User: How can a nanobody grip a site where greasy helical side chains lie among charged groups and exposed loop backbone? The target is an HTH luxR-type domain-containing protein from Actinomycetota.

Target sequence: MPLPVDVDKPGTLDRLTPREREVLDHVARGATNRAIASALFITEKTASVHVGNVIAKLGVSNRGEAAALARSVRSDRDT

Starting nanobody: EVQLVESGGGVVQPGGSLRLSCVASRIDYRLSYVAWYRQTPGNQRDWLATISRKGTPDYADSVKGRFTVSRDNAKNTVYLQMNSLRPEDTALYYCRDILYDYWGQGTLVTVSS

Here is the predicted structure of the unmutated complex.
Amino acid sequence: MPLPVDVDKPGTLDRLTPREREVLDHVARGATNRAIASALFITEKTASVHVGNVIAKLGVSNRGEAAALARSVRSDRDT
Amino acid sequence: EVQLVESGGGVVQPGGSLRLSCVASRIDYRLSYVAWYRQTPGNQRDWLATISRKGTPDYADSVKGRFTVSRDNAKNTVYLQMNSLRPEDTALYYCRDILYDYWGQGTLVTVSS
Repeated sequence: MPLPVDVDKPGTLDRLTPREREVLDHVARGATNRAIASALFITEKTASVHVGNVIAKLGVSNRGEAAALARSVRSDRDT
Repeated sequence: EVQLVESGGGVVQPGGSLRLSCVASRIDYRLSYVAWYRQTPGNQRDWLATISRKGTPDYADSVKGRFTVSRDNAKNTVYLQMNSLRPEDTALYYCRDILYDYWGQGTLVTVSS
């Protein structure tokens, strides 16, 4: 997606690694850390760290807000 | 530099309604994913609602059923309709464009006791 006119900073989603984007997709579906760990073949602790990093990088308050943002992004992509 | 601008705040009685608006300071910036927050002095900002570009909303449990986020893309405007207002809804309300992390200065809502 091209940057808008006069925007001089990278987009918030561009801060996520490919792994963190995978984690965000699971969060959008309401996955627990255990479910994320199982799906990605990692430990629950590692999944928890990834979720925390995603929350911090997105500048959101908590997992619920992260999920809402992730659902918004998915909604826009599906059409 | 792009900034967001909130409007529509004011003083209302409990049980009343207000509609807040959120626009970009530049006409050439199209709002992306927009979230609403509120903040009282000495507290962290509370997330209220998020809306996708296509208008799909999500809400925090605390306001679900009372607040409605919507958008009019022809006017490049996002709205927060607040109904059944309570004294605890008194706060400074902000909108944020999440894709590029733009914020407004806030609009004050006071629900009289």

Model: It has to cover the nonpolar patches while finding partners for the polar groups it takes away from water. All structures and binding effects here are computed, not measured.

Numbering is sequential along each chain, with no antibody scheme, and residues are the binder's unless marked as the target's. Each round makes replacements in the incumbent, the best design so far.

User: Would T50R with R53I make the binder better?

Model: Probably not; it looks far worse, and the starting design stays. In CDR2, T50 only grazes target A68 and S72, while R53 rests against target D76 and makes a backbone hydrogen bond to it. The variant cannot be placed reliably on the target. Arginine may be too bulky at 50, but either replacement could be responsible.

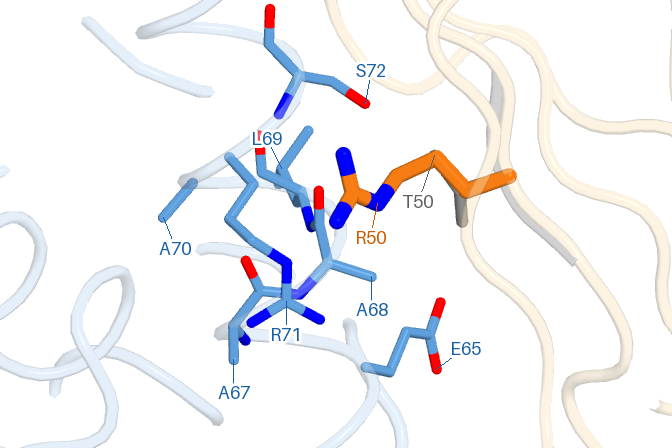
T50R is overlaid on the earlier pose near target A68 and S72, with the old side chain gray, the new one orange and target residues blue. The close-ups each come from a single predicted structure, whose polar contacts are dashed; the description keeps to bonds found in a majority of the models.

User: What verdict would you give Y102F for binding the target?

Model: Neutral; predicted binding is about flat, so Y102 stays. Either ring at this CDR3 position lies against target K9, suggesting that the hydroxyl adds little. Elsewhere, K54 trades a hydrogen bond to target T79 for one to the backbone of target D78.

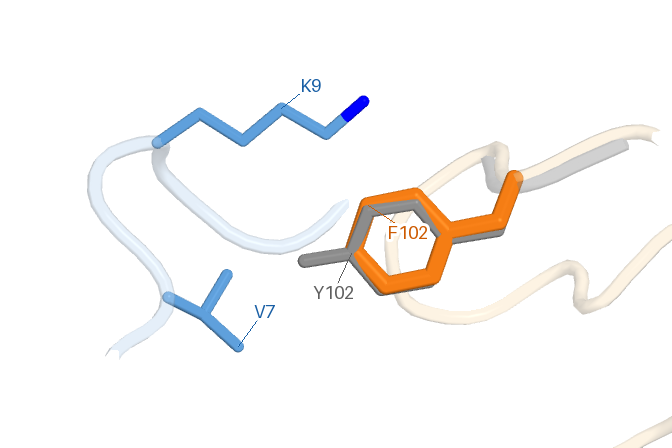
Y102F is shown with target V7 and K9.

User: How do T50A and S52P alter the way the binder recognises the target?

Model: Predicted recognition worsens sharply, and neither is kept. S52 in CDR2 sits against target S72, which T50 also brushes, but the variant has no dependable bound structure. Proline removes a backbone NH and could distort the loop, although its effect is not separated from alanine's.

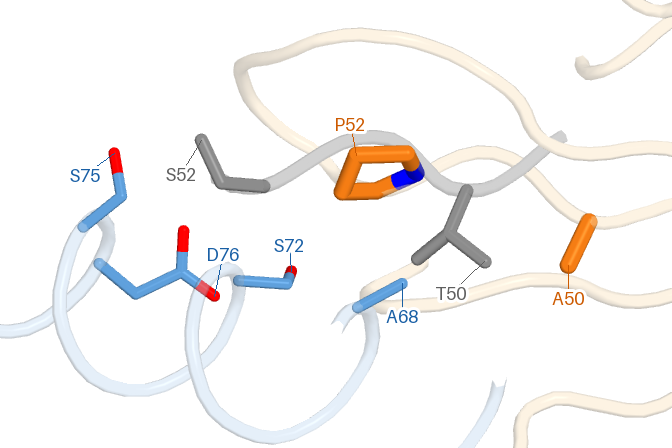
S52P and T50A appear with target A68, S72, S75 and D76.

User: Does binding get worse or better with D28T?

Model: Better, the prediction says, and this becomes the incumbent. D28 in CDR1 leans on target V5, whereas threonine only skims target P4 and V5. Meanwhile, D101 in CDR3 gains a salt bridge to target R15. That bridge may contribute, but the local contacts do not explain the gain.

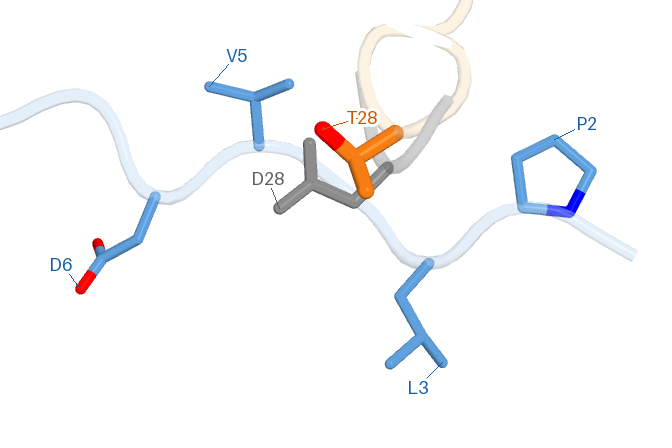
D28T is shown with target P2, L3, V5 and D6.

User: Consider Y29K. Does it raise, lower, or preserve binding?

Model: It lowers predicted binding greatly, so Y29 stays. This CDR1 tyrosine lies against target V5, and with lysine no convincing complex emerges. A flexible, charged chain is plausibly a poor substitute for a phenol ring beside valine.

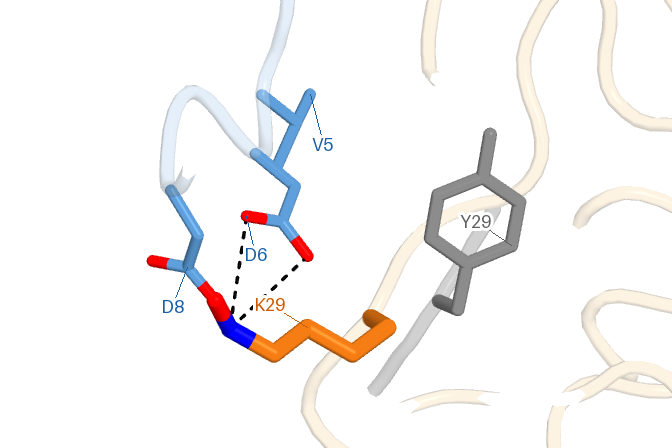
Y29K appears with target V5, D6 and D8.

User: Would D58Y make the binder better?

Model: Probably not; it looks unchanged, and the incumbent holds. D58 in CDR2 touches target A68 and forms a salt bridge with target R71. Tyrosine gives up the bridge but spreads across target A68, R71 and S72, so broader packing may offset the lost charge pair.

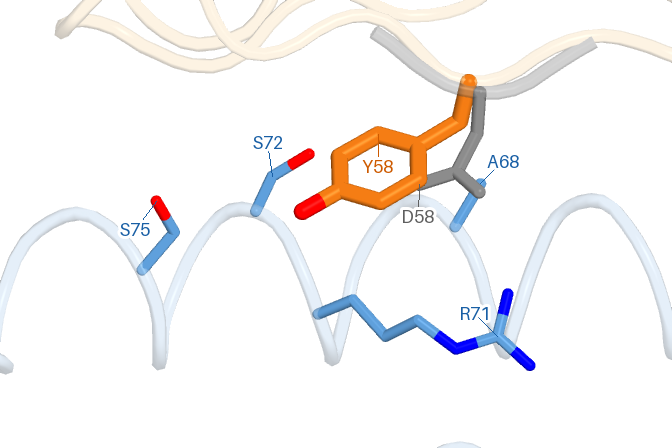
D58Y is shown with target A68, R71, S72 and S75.

User: What is your verdict on Y100S?

Model: Unfavourable; predicted binding falls steeply, and Y100 remains. This CDR3 residue covers target V7, P10 and G11 and makes a backbone hydrogen bond to target K9. The serine variant finds no trustworthy placement. Serine could offer the same backbone, so the missing ring is the likely problem.

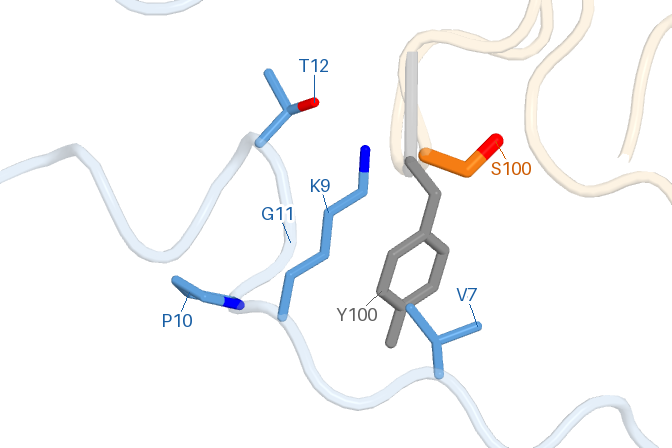
Y100S is overlaid on the earlier pose beside target V7, K9, P10 and G11.

User: How does D58S alter recognition?

Model: Modelled recognition worsens, so D58 stays. Serine still touches target A68, but the salt bridge to target R71 becomes a hydrogen bond. A new contact between Y102 and target V7 does not rescue the design. Serine seems to surrender the charge without supplying tyrosine's compensating surface.

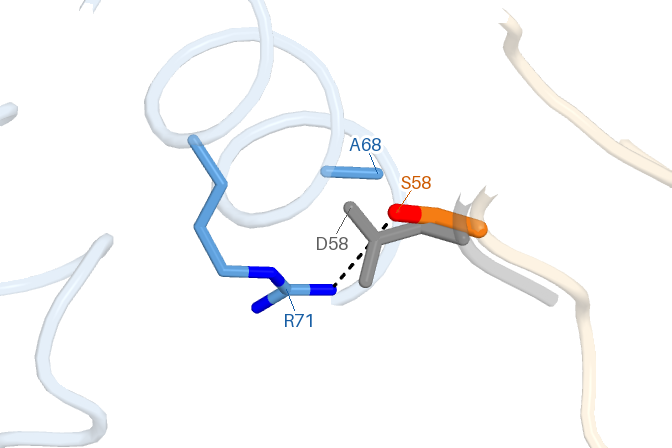
D58S appears with target A68 and R71.

User: Is binding worse or better with Y29F and D58G?

Model: Much worse, by prediction, and both are dropped. Y29 meets target V5, but phenylalanine holds no steady target contact. Glycine loses the bridge to target R71 and scarcely reaches target A68, and the bridge from D101 to target R15 also disappears. The blame cannot be divided between the replacements.

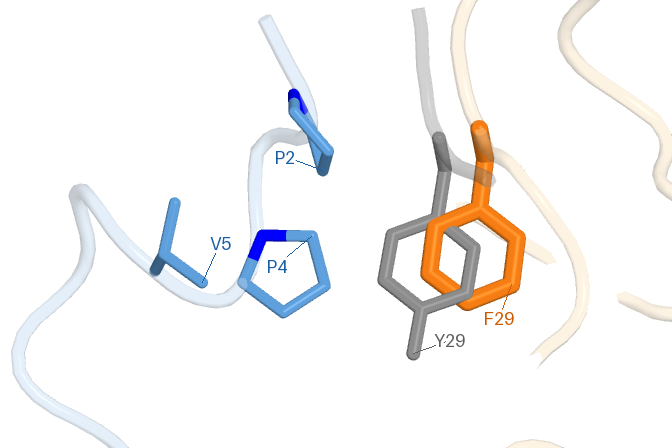
Y29F is shown with target P2, P4 and V5.

User: Consider T50M with D101Y. Do they raise, lower, or preserve binding?

Model: They lower expected binding severely, leaving the incumbent in place. T50 lightly touches target E65, A68 and S72, and D101 pairs with target R15. The variant's position is too uncertain to give new contacts. Crowding at 50 and losing the charge at 101 are both possible causes.

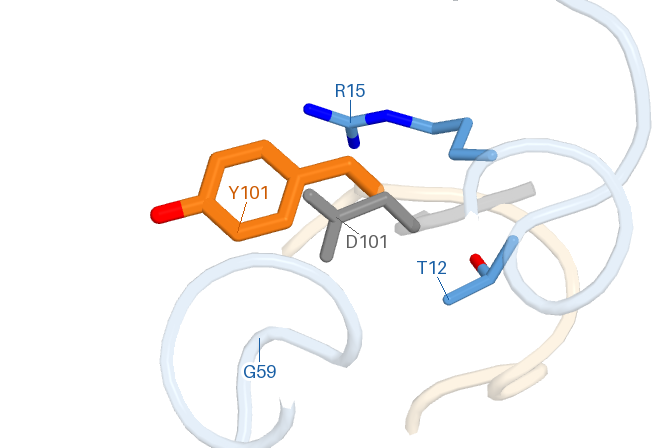
D101Y appears with target T12, R15 and G59.

User: Would R53H with R96L improve the binder?

Model: Probably not; it looks far worse, and both arginines stay. R53 engages target D76, while R96 in CDR3 hydrogen-bonds to the backbone of target L58 and G59. No reliable complex is predicted. Leucine's side chain cannot donate those bonds, which may matter, but histidine could also do harm.

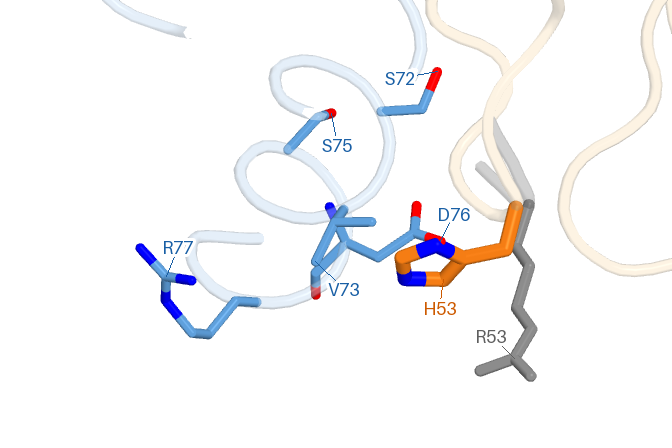
R53H is overlaid on the earlier pose near target S72, S75, D76 and R77.

User: What verdict would you give Y33V with L99M?

Model: Favourable; predicted binding goes up, and both join D28T in the incumbent. Y33 in CDR1 contacts target L69, S72, V73 and D76, of which valine keeps L69 and S72. In CDR3, methionine preserves leucine's backbone hydrogen bonds with target T12 and its packing against target L13, and also reaches target V73.

Target V73 thus passes from one binder loop to another. The smaller valine may make room for the longer, flexible methionine, though neither is tested alone.

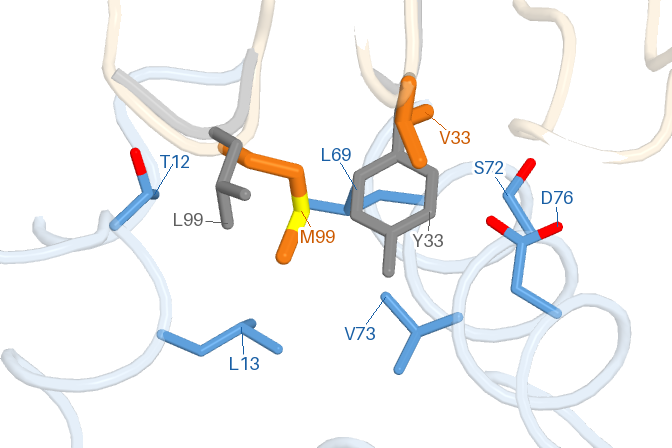
L99M and Y33V are shown with target T12, L13, L69, S72 and V73.

User: How does K54E change recognition of the target?

Model: Recognition is predicted to worsen greatly, so K54 stays. This CDR2 lysine lies against target D76 and forms backbone-mediated hydrogen bonds with target D76 and D78. Glutamate instead bonds to target S75. Losses spread: S52 no longer bonds to target D76, V33 leaves target L69, and W47 leaves target G64, although R96 gains packing against target G59. Repulsion from the target's aspartates probably shifts the loop.

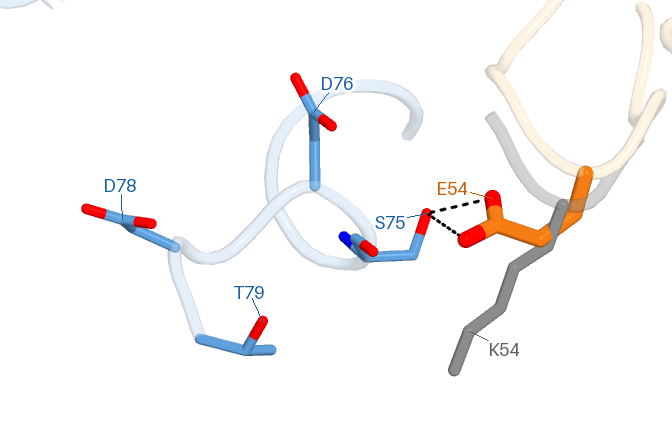
K54E appears with target S75, D76, D78 and T79.

User: Does binding get worse or better with D58Y and Y100D?

Model: Worse, the modelling suggests, and neither is adopted. Y58 again exchanges the salt bridge for contact with target A68, R71 and S72. D100 keeps the backbone bond to target K9 but loses the ring's coverage of target V7, P10 and G11. Y29, V33 and Y102 also lose contact with target V7, L69 and K9, respectively. Since D58Y is neutral on an earlier incumbent, Y100D is the likelier cause.

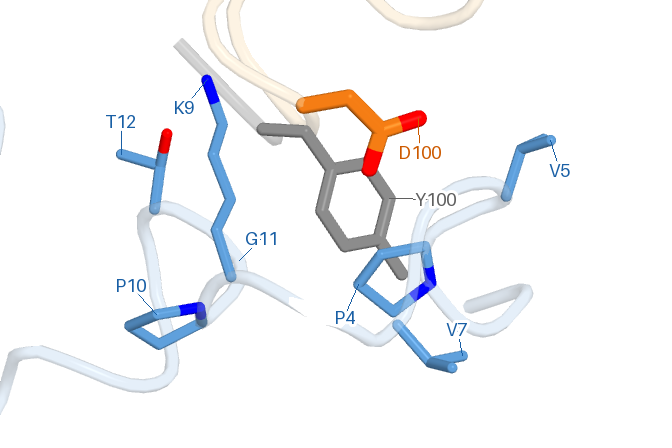
Y100D is shown with target V7, K9, P10 and G11.

User: Consider Y29H with D101M. Is binding raised, lowered, or preserved?

Model: Lowered, in the prediction, so the incumbent stands. Y29 now rests on target V7, while D101 has its bridge to target R15 and a backbone bond to target K9. Neither new residue keeps a steady target contact. R96, M99 and Y100 also lose backbone-mediated bonds with target L58, T12 and K9, respectively, suggesting a wider loosening of CDR3.

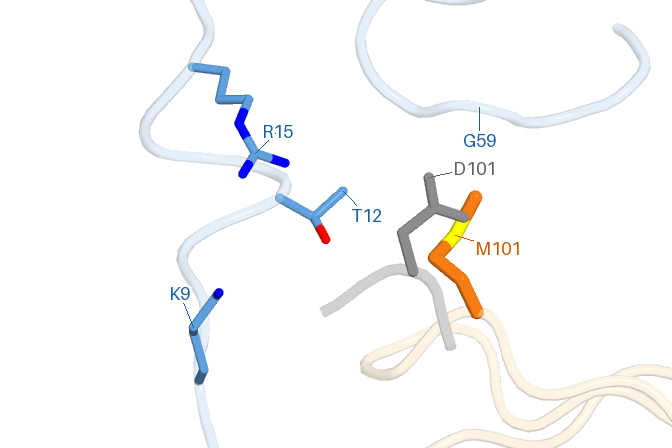
D101M appears with target K9, T12, R15 and G59.

User: Would T28K with I98N make the binder better?

Model: Probably not; it looks much worse, and both are discarded. In this incumbent, T28 hydrogen-bonds to target D6, and I98 in CDR3 sits against target L69 with a backbone bond to target T12. The variant has no well-defined bound arrangement. A polar amide beside leucine could be costly, but lysine's share is unknown.

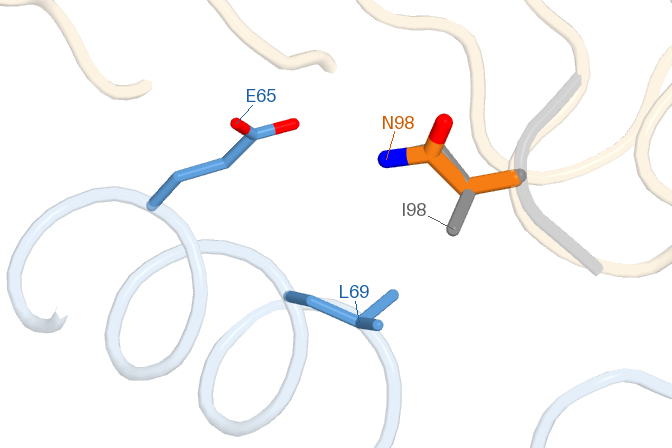
I98N is overlaid on the earlier pose beside target E65 and L69.

User: What is the verdict on R96N with M99V?

Model: Unfavourable; computed binding drops a long way, and neither is retained. R96 bonds to the backbone of target L58 and G59, while M99 bonds to target T12 and spans target L13 and V73. Both new side chains are shorter and may not reach, but there is no credible complex in which to check.

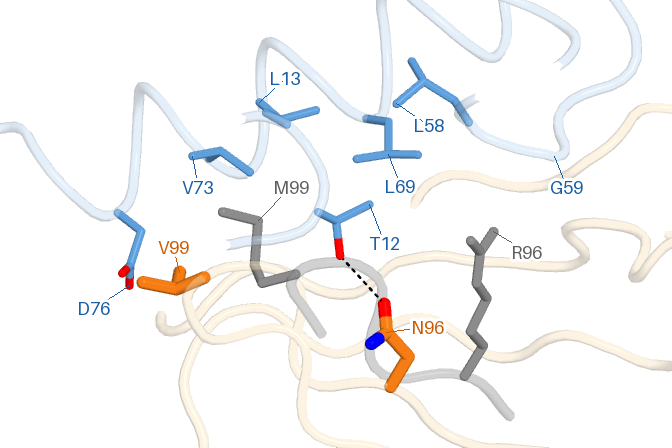
M99V and R96N are shown with target T12, L13, L58, G59 and V73.

User: How does D101Y alone alter recognition?

Model: Predicted recognition worsens drastically, so D101 stays. Aspartate has the bridge to target R15 and the backbone bond to target K9, whereas the tyrosine variant cannot be positioned with confidence. This replacement is therefore damaging even without T50M, plausibly through lost charge, added bulk or both.

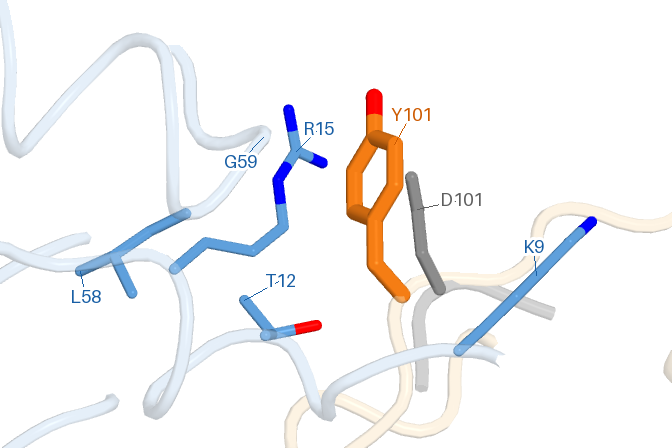
D101Y appears with target K9, T12, R15, L58 and G59.

User: Is binding worse or better with T56F and D58Y?

Model: Better, as modelled, and this becomes the incumbent. In CDR2, T56's hydrogen bond to target S75 gives way to phenylalanine packing on the same residue. Y58 covers target A68, R71 and S72 in place of the salt bridge, and K54 loses its bond to the backbone of target D78.

Neighbouring rings may cover this helix more fully. The neutral round with D58Y hints that T56F matters, but whether it needs Y58 is untested.

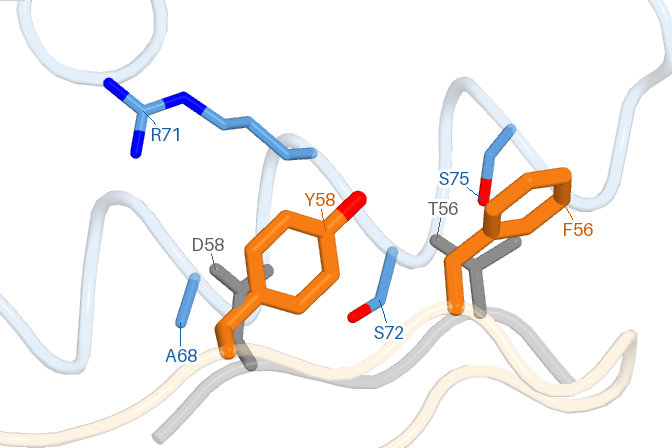
D58Y and T56F are shown with target A68, R71, S72 and S75.

User: Which design is best overall?

Model: The one carrying D28T, Y33V, T56F, D58Y and L99M. It is predicted to be far better than the start, with a confidently modelled interface.

Final sequence: EVQLVESGGGVVQPGGSLRLSCVASRITYRLSVVAWYRQTPGNQRDWLATISRKGFPYYADSVKGRFTVSRDNAKNTVYLQMNSLRPEDTALYYCRDIMYDYWGQGTLVTVSS

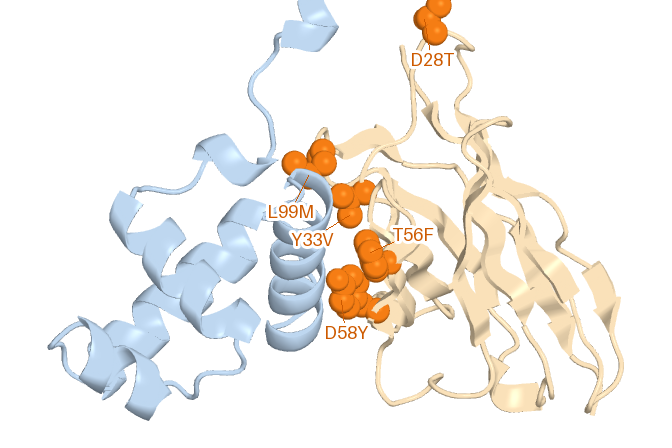
The whole final complex shows the target in pale blue and the binder in pale orange, with side chains that differ from the start as orange spheres.

User: What does this target want from a binder?

Model: The predictions favour a CDR3 that mixes polar anchors with nonpolar packing. They support an acid at 101 facing target R15 and an aromatic ring at 100 over target P10 and G11. With evidence only from paired replacements, they also favour arginine at 96 for the backbone of target L58 and G59, and hydrophobic residues at 98 and 99 for target L69, L13 and V73, with valine at 33 alongside methionine at 99.

In CDR2, they favour lysine over glutamate at 54 near target D76, and rings at both 56 and 58 along the helix. Framework Y37 and W47 meet target E65 but are never varied. In CDR1, threonine at 28 and tyrosine at 29 are preferred, although neither is among the final contacts.

They argue against an acid at 54, small polar residues at 100, tyrosine at 101, lysine at 29, and giving up the charge at 58 without adding packing. Replacements at 50, 52 and 53 also fare badly, though always in pairs, so their individual tolerance remains unknown.